# A nanobody against Fusarium PIN4, variant by variant

The starting design is a nanobody that sits on Fusarium PIN4, a peptidyl-prolyl cis-trans isomerase, mainly through its CDR2 and CDR3 loops. Every structure and every effect on binding described here comes from computation rather than experiment.

Target sequence: MGKNDKKGADKGGKAKGGDKGKDAKDTKDSGSGGKAKGAQSINVRHILCEKHAKKEEALAKLNDGVKFDEVAREYSEDKARQGGSLGWKTKGSLDPKFEEVAFALETSTTNSPKFVEVKTGFGYHIIMVEGRK

Starting nanobody: EVQLLESGGGEVQPGGSLRLSCAASGSSFSDYYMSWYRQAPGKQREWVSTINSSGNTEYAESVKGRFTISRDNAKNTLYLQMSSLRAEDTAVYYCARSTSPVVFGDDPDLYWGQGTLVTVKP

In silico complex, binder last:
């Protein structure tokens, strides 16, 4: 199914849509993140660690100011030799859990990374995005 | 260069079981993430399951609890054990190889096999 909603109604509740939605919603046409889907791509890096303790060590290095790509070369179990780089990826080409958080991230640099964590069946990921188009 | 060859497809009755195999040639099989995808007639290809080099797995919700992915690195072979098969599982099943666990879909970094047909007859 395209999206796994609890059937608005479904996990036991039918959405009568909230109690009152006044549809006086504003008119902002952008800014809700993730707009421009079909053309949107990100230049993404990640650090993958199967074990939680290894990921915590990598995170400590990042918090100490070590560059993201350098931490990836030492700690990542995926793309380590490329500093964690996955390159430019278009929506639809990445693991859904990974993709959701990555496309919402602000861009940053390996010297001053903005990153988030996500867990998949393959372990713990620390993710940053270097570019968006 | 790697080549991927799927086998084990065939006809089966609902509720039945089938095991697909994917033989990979080339070196370094154990370094890759291996996946199964499927494409039913008239539909887009969809991801089924992925296994990493250490044996960790992920599954699409539609197959969780019924399908099991596994690999034998000594034989360079990927497997998909399918149980409790249903008519909607009828599809061509493709083996795929990737260097990253997060690359899904029609990404040019995926290598694909030729496919093996599974038909679940009513």
């Amino acid at each position: 199914m395209g999206k796994n909603d609890k059937k608005g109604a479904d996990k036991g509740g039918k959405a009568k849509g909230g109690d009152k939605g006044k549809d006086a919603k504003d008119t902002k046409d952008s800014g809700s993140g993730g707009k421009a889907k079909g053309a949107q791509s990100i230049n993404v890096r990640h650090i993958l660690c199967e074990k939680h303790a290894k990921k915590e060590e990598a995170l400590a290095k990042l918090n100490d100011g070590v560059k993201f790509d350098e931490v990836a070369r030492e700690y990542s179990e995926d793309k380590a030799r490329q500093g964690g780089s996955l390159g430019w990826k278009t929506k639809g080409s990445l693991d859904p859990k990974f993709e959701e958080v990555a496309f919402a991230l602000e861009t940053s640099t390996t010297n001053s990374p903005k990153f988030v964590e996500v867990k998949t069946g393959f372990g713990y990921h620390i993710i940053m995005v270097e570019g968006r188009k | 260069e790697v080549q991927l060859l799927e086998s084990g497809g065939g006809e089966v009755q609902p509720g039945g079981s089938l095991r697909l195999s994917c033989a990979a040639s080339g070196s370094s099989f154990s370094d890759y993430y291996m996946s199964w995808y499927r494409q039913a007639p008239g539909k887009q290809r969809e991801w089924v399951s992925t296994i990493n080099s250490s044996g960790n797995t992920e599954y699409a919700e539609s197959v969780k609890g019924r399908f099991t992915i596994s690999r034998d690195n000594a034989k360079n072979t990927l497997y998909l054990q399918m149980s409790s098969l249903r008519a909607e599982d009828t599809a061509v099943y493709y083996c795929a190889r990737s260097t990253s666990p997060v690359v899904f879909g029609d990404d040019p970094d995926l290598y694909w096999g030729q496919g093996t047909l599974v038909t679940v007859k009513p």

Numbering is sequential along each chain and follows no antibody scheme. The nanobody's Tyr33, Thr50, Asn52, Glu58 and Pro101 gather around target Phe122. In CDR3, Thr99 and Ser100 hydrogen-bond to target Lys79 and Asp78 respectively, while Val102 and Phe104 pair their backbones with target Asp95 and Ser93.

All substitutions are in the nanobody. Each variant is built on and compared with the current lead, the best design so far, which at first is the starting design.

## The CDR3 core and the edge of CDR2

Q: Where does the variant with leucine in place of Val102 stand relative to the current lead?

A: Behind it in predicted binding. Valine nestles against target Leu86, Asp95 and Phe98, whereas the leucine variant yields no reliable bound structure. Leucine branches farther from the backbone, a shape that may fit this site poorly.

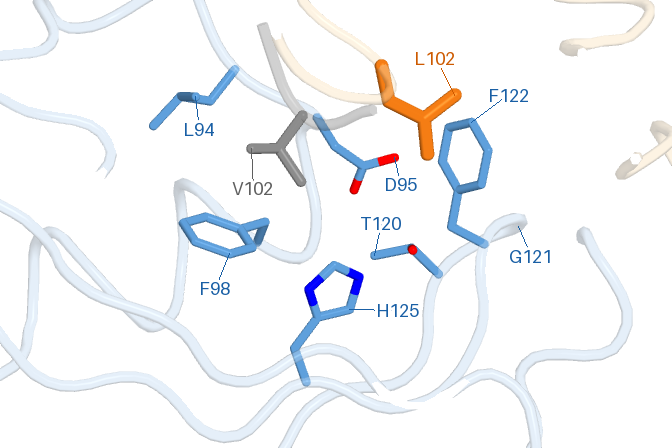
Leucine in place of Val102 near target Asp95 and Phe98, with the old side chain gray, the new one orange and target residues blue. The close-ups each come from a single predicted structure, whose polar contacts are dashed; some don't hold up in repeat predictions, and the text doesn't count them.

Q: Does tyrosine in place of Ser54 improve binding?

A: No, the prediction is roughly neutral. Serine only grazes target Glu50, and the larger tyrosine finds no lasting partner.

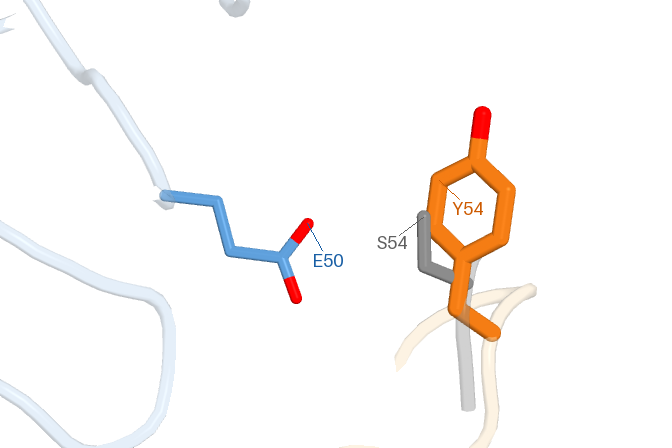
Tyrosine in place of Ser54, with target Glu50.

Q: Do isoleucine in place of Val102 and leucine in place of Asp109 make a weaker binder?

A: Not weaker, just equivalent, as modelled. Isoleucine keeps valine's contacts and also reaches target His46, while the neighbouring Val103 meets target Leu86. Leu109 brushes target Lys79, where aspartate had no stable contact. Isoleucine shares valine's branching next to the backbone, which may explain why it is tolerated. The starting design remains the current lead.

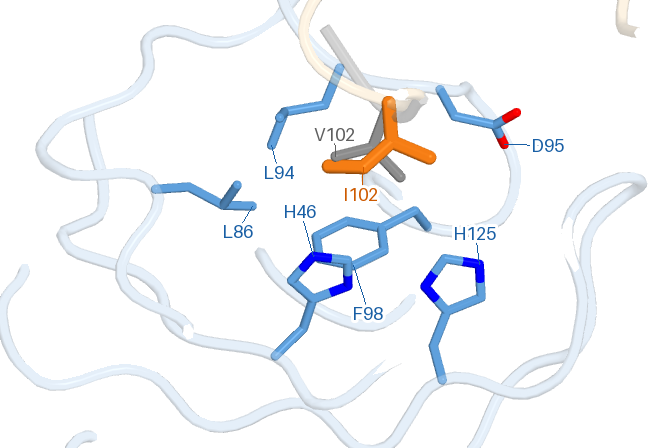
Isoleucine in place of Val102, with target His46, Leu86, Asp95 and Phe98.

Q: What is the binding outcome of histidine in place of Asn56 with arginine in place of Asp107?

A: Predicted binding is impaired. Asn56 had a hydrogen bond to target Glu50, and Asp107 a salt bridge to target Lys89. The variant cannot be placed with confidence. Arginine may repel the lysine, but either substitution could be responsible.

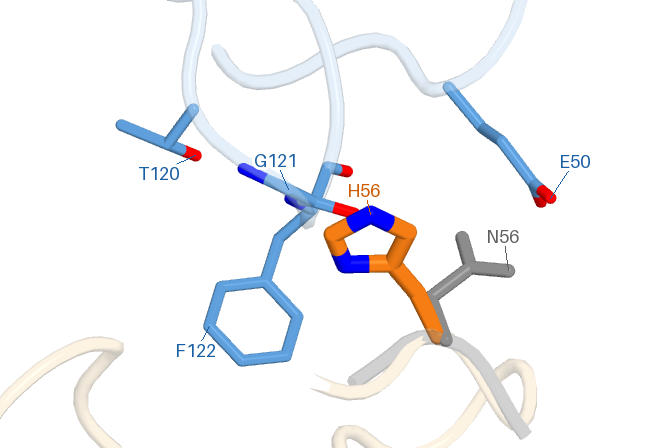
Histidine in place of Asn56, laid onto the earlier pose, with target Glu50 and Phe122.

## CDR3 along the target's loops

Q: Can I order tyrosine in place of Gly105 without worrying about losing binding?

A: Yes, binding is predicted to improve greatly. Glycine only skims target Gly92, but tyrosine lies against target Ser93 and forms a backbone hydrogen bond with it. Nearby, Val103 gains contact with target Leu86 and Leu94, and Asp106 adds a backbone hydrogen bond to target Lys89. Replacing a flexible glycine probably helps settle this whole stretch. This variant becomes the current lead.

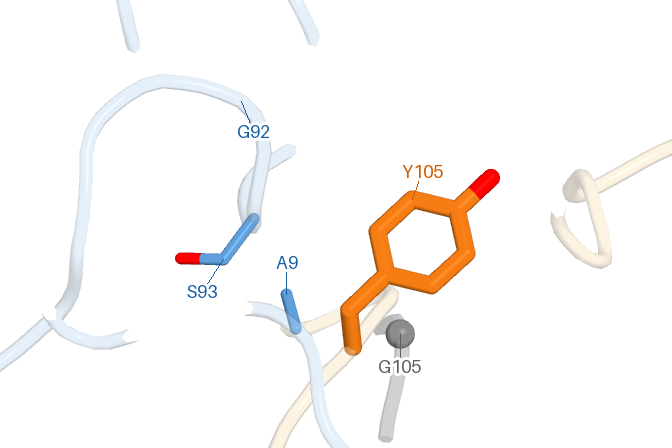
Tyrosine in place of Gly105, the old binder laid onto the new pose, with target Gly92 and Ser93.

Q: Where does glycine in place of Ser100 stand against the current lead?

A: Far behind, by prediction. Serine hydrogen-bonds to target Asp78, and with glycine no dependable pose emerges. Losing the hydroxyl and loosening the loop could both contribute.

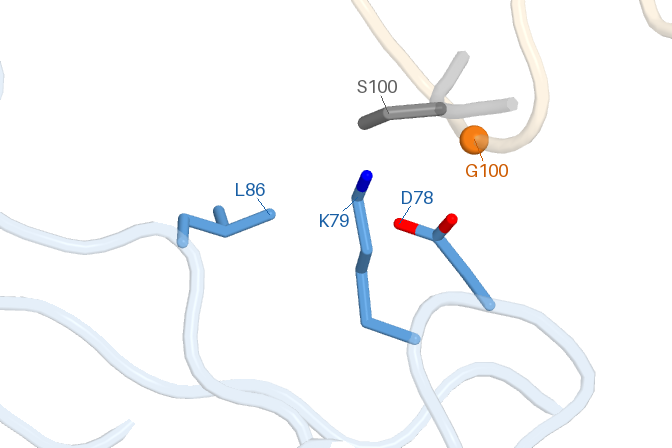
Glycine in place of Ser100, laid onto the earlier pose, with target Asp78, Lys79 and Leu86.

Q: Do serine in place of Asn52 and arginine in place of Phe104 improve binding?

A: Yes, in the model. Serine touches target Phe122 as asparagine did. Arginine gives up phenylalanine's contact with target Pro96, but keeps the backbone bond to target Ser93 and adds a salt bridge to target Asp95. As the nanobody shifts, its Pro101 reaches target Leu48 and its Asp106 loses the bond to target Lys89. The new charge pair is a plausible cause, though neither substitution is tested alone. Both are carried forward.

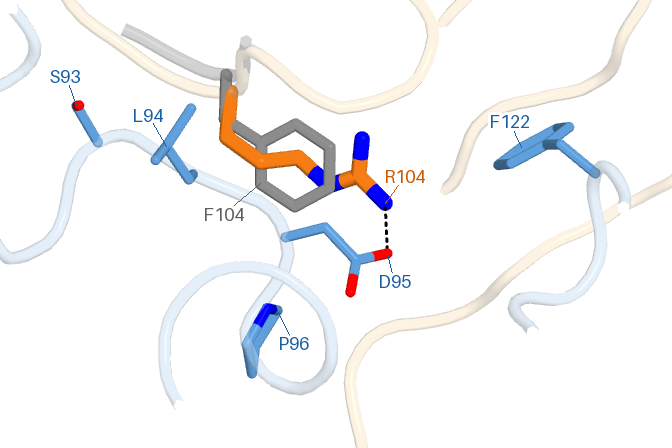
Arginine in place of Phe104, with target Ser93, Leu94, Asp95 and Pro96.

Q: Do asparagine in place of Ser52 and tyrosine in place of Val102 weaken the binder?

A: Yes, it is predicted to be much weaker. Ser52 had rested on target Phe122, and Val102 among target His46, Leu86, Asp95 and Phe98. No trustworthy structure shows their replacements. Since earlier leads accommodate Asn52, crowding by the bulky tyrosine is the likelier explanation.

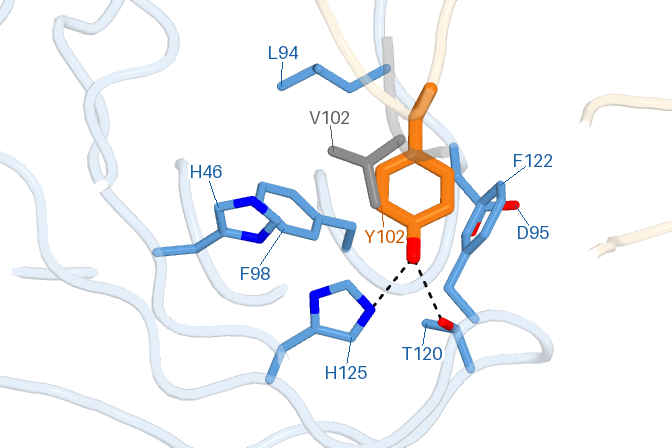
Tyrosine in place of Val102, with target His46, Asp95 and Phe98.

Q: How would you characterise the outcome of alanine in place of Arg104 with glycine in place of Tyr105?

A: Computed binding is severely impaired. Alanine touches target Ser93 and makes a backbone hydrogen bond to target Lys89, while glycine holds nothing steadily. The salt bridge to target Asp95 and both backbone bonds to target Ser93 disappear. The nanobody also moves, separating its Ser54, Asn56 and Asp109 from target Glu50, Phe122 and Lys79 respectively. Together, Arg104 and Tyr105 seem to position more than their own segment.

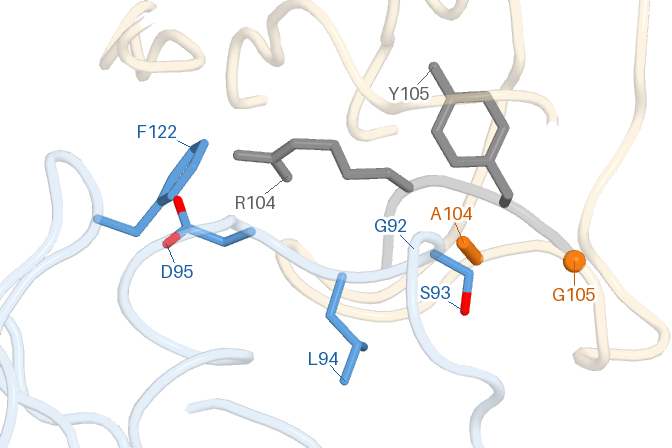
Alanine in place of Arg104 and glycine in place of Tyr105, with target Ser93, Leu94 and Asp95.

Q: Can I order glycine in place of both Ser100 and Tyr105 without losing binding?

A: No, binding is expected to drop sharply. Position 100 loses its hydrogen bond to target Asp78, and position 105 now only brushes target Ser93. In the altered pose, the nanobody's Ser54 and Thr99 lose hydrogen bonds too, and Pro101 trades target Leu48 for target His46. This agrees with the single substitutions, where glycine is much the poorer residue at each position.

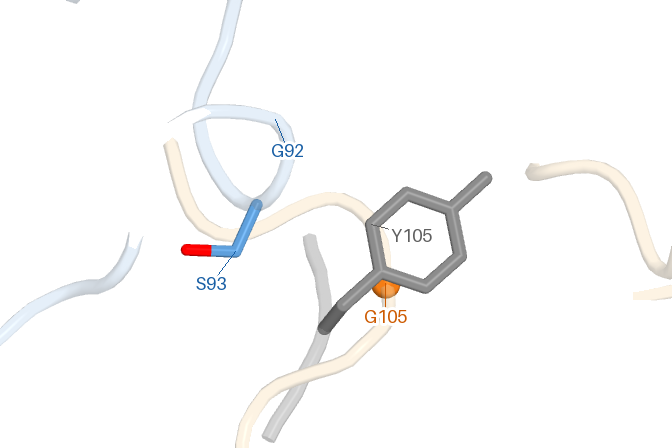
Glycine in place of Tyr105, with target Gly92 and Ser93.

Q: Where does arginine in place of Thr99 rank against the current lead?

A: Far behind in computed binding. Threonine hydrogen-bonds to target Lys79, whereas arginine makes only glancing contact with target Asp78. The pose changes, and Val102 parts from target Leu86. A long, positive side chain probably suits the lysine's neighbourhood poorly, even with acidic residues close by.

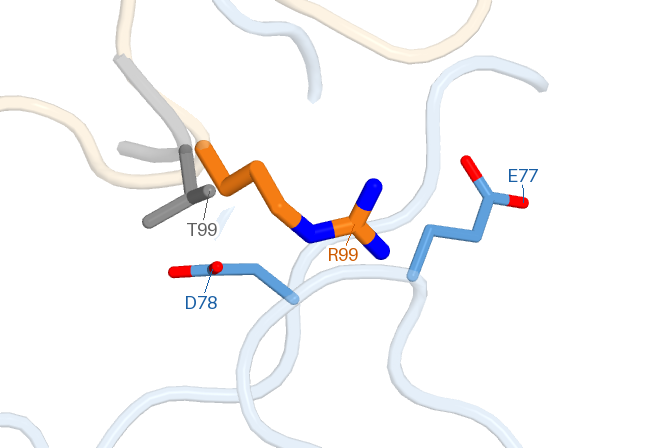
Arginine in place of Thr99, the old binder laid onto the new pose, with target Glu77 and Asp78.

## Around target Phe122 and the far side of CDR3

Q: Do methionine in place of Thr50 and aspartate in place of Tyr111 improve binding?

A: Yes, predicted binding improves. Methionine rests on target Phe122 as threonine did, and neither residue at 111 has a steady target contact. The pose shifts, but the contacts do not explain the gain. Flexible, nonpolar methionine may fit the ring better, though its effect is not isolated. Both substitutions join the current lead.

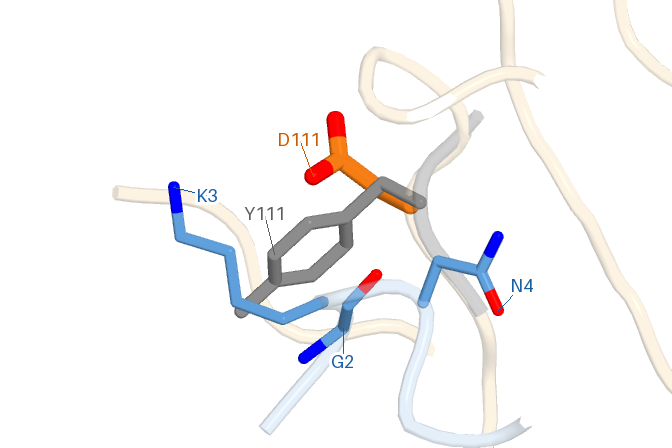
Aspartate in place of Tyr111, the old binder laid onto the new pose, with target Gly2, Lys3 and Asn4.

Q: Do phenylalanine in place of Tyr105 and valine in place of Leu110 make a weaker binder?

A: No, they are predicted to give an equivalent one. Despite a change in pose, phenylalanine preserves the packing and backbone bond with target Ser93, suggesting that tyrosine's hydroxyl is dispensable. Position 110 has no consistent partner either way. Neither substitution is kept.

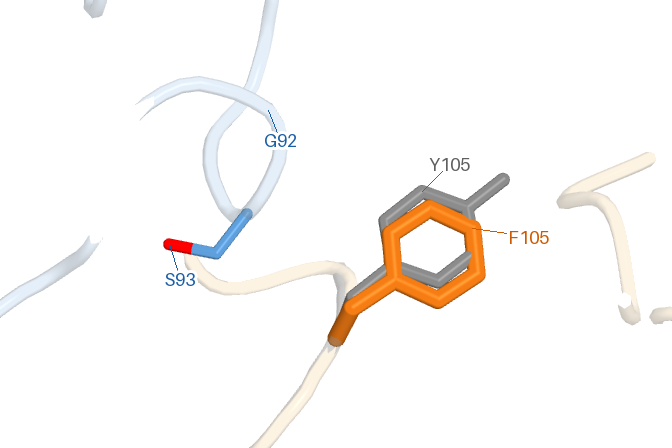
Phenylalanine in place of Tyr105, the old binder laid onto the new pose, with target Gly92 and Ser93.

Q: What is the binding outcome of isoleucine in place of Tyr105?

A: Modelled binding is impaired. The nanobody shifts, yet isoleucine retains both the packing and the backbone bond with target Ser93, so contacts alone leave the loss unexplained. A flat aromatic ring may lie along this loop better than a branched side chain.

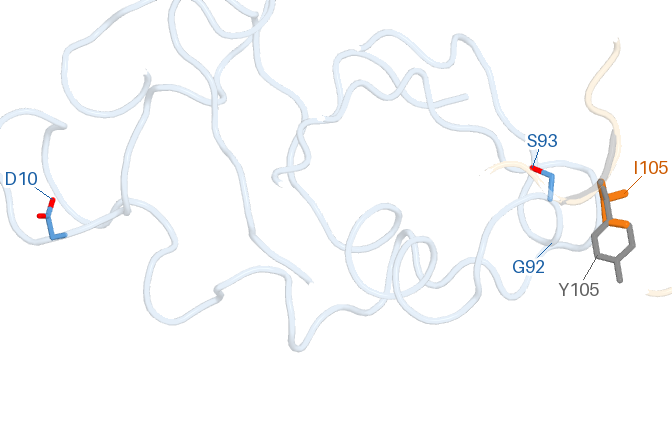
Isoleucine in place of Tyr105, with target Asp10, Gly92 and Ser93.

Q: Can I order glycine in place of Asp111 without losing binding?

A: Yes, binding is expected to hold steady. The pose moves, but neither residue engages the target consistently. Aspartate itself therefore seems unnecessary, and the earlier gain could come from adding Met50, removing Tyr111, or both. The current lead keeps Asp111.

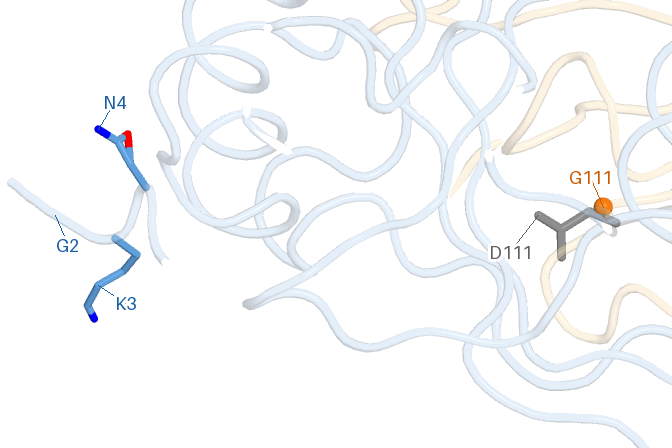
Glycine in place of Asp111, with target Gly2, Lys3 and Asn4.

Q: Where does glutamine in place of Asp106 stand relative to the current lead?

A: Level with it in the prediction. Aspartate lightly touches target Lys89 and Ser93, and glutamine, in a shifted pose, grazes target Thr90 and Ser93. The negative charge appears to matter little here. The substitution is not retained.

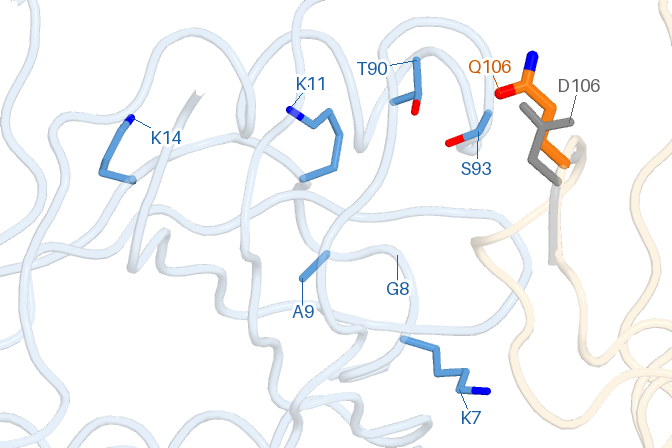
Glutamine in place of Asp106, with target Thr90 and Ser93.

Q: Does isoleucine in place of Thr57 improve binding?

A: No, the computed effect is roughly neutral. Although the pose changes, both residues only skim target Phe122, so the extra nonpolar surface probably has little to cover. Thr57 stays.

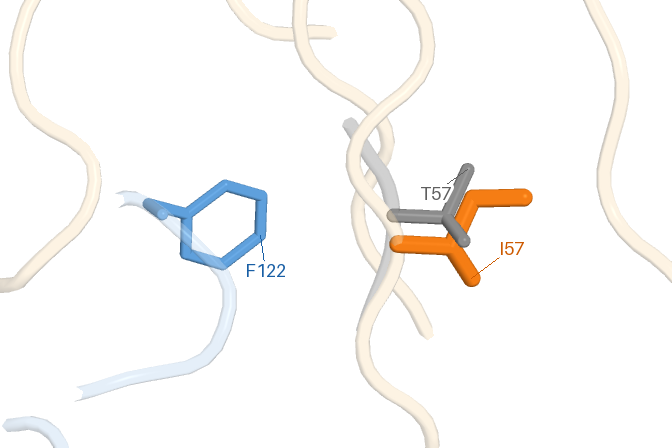
Isoleucine in place of Thr57, with target Phe122.

## The whole interface

The best design of the series has methionine in place of Thr50, serine in place of Asn52, arginine in place of Phe104, tyrosine in place of Gly105 and aspartate in place of Tyr111. It is predicted to bind far better than the starting design, with a confidently modelled interface.

Final sequence: EVQLLESGGGEVQPGGSLRLSCAASGSSFSDYYMSWYRQAPGKQREWVSMISSSGNTEYAESVKGRFTISRDNAKNTLYLQMSSLRAEDTAVYYCARSTSPVVRYDDPDLDWGQGTLVTVKP

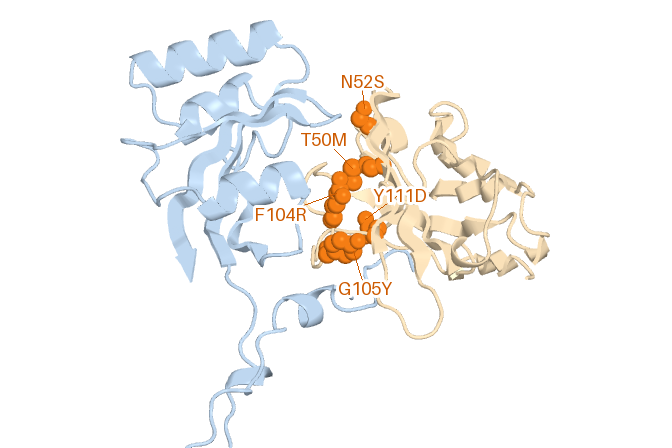
The final complex, with the target pale blue, the nanobody pale orange and side chains that differ from the start as orange spheres.

The predictions favor a CDR3 that pairs its backbone with target Ser93 and Asp95. Along that stretch, they prefer valine or isoleucine at nanobody position 102 and an aromatic ring at 105. Arginine at 104, facing target Asp95, does well in combination with Ser52. Small hydrogen-bonding residues at 99 and 100 suit target Lys79 and Asp78. Target Phe122 provides the other main contact patch, surrounded by the nanobody's Tyr33, Met50, Ser52, Asn56, Glu58 and Pro101.

The same predictions argue against leucine and probably tyrosine at nanobody position 102, glycine at 100 or 105, isoleucine at 105, arginine at 99, and the pairing of His56 with Arg107. The substitutions tried at the lightly engaged positions 54, 57 and 106 make little predicted difference.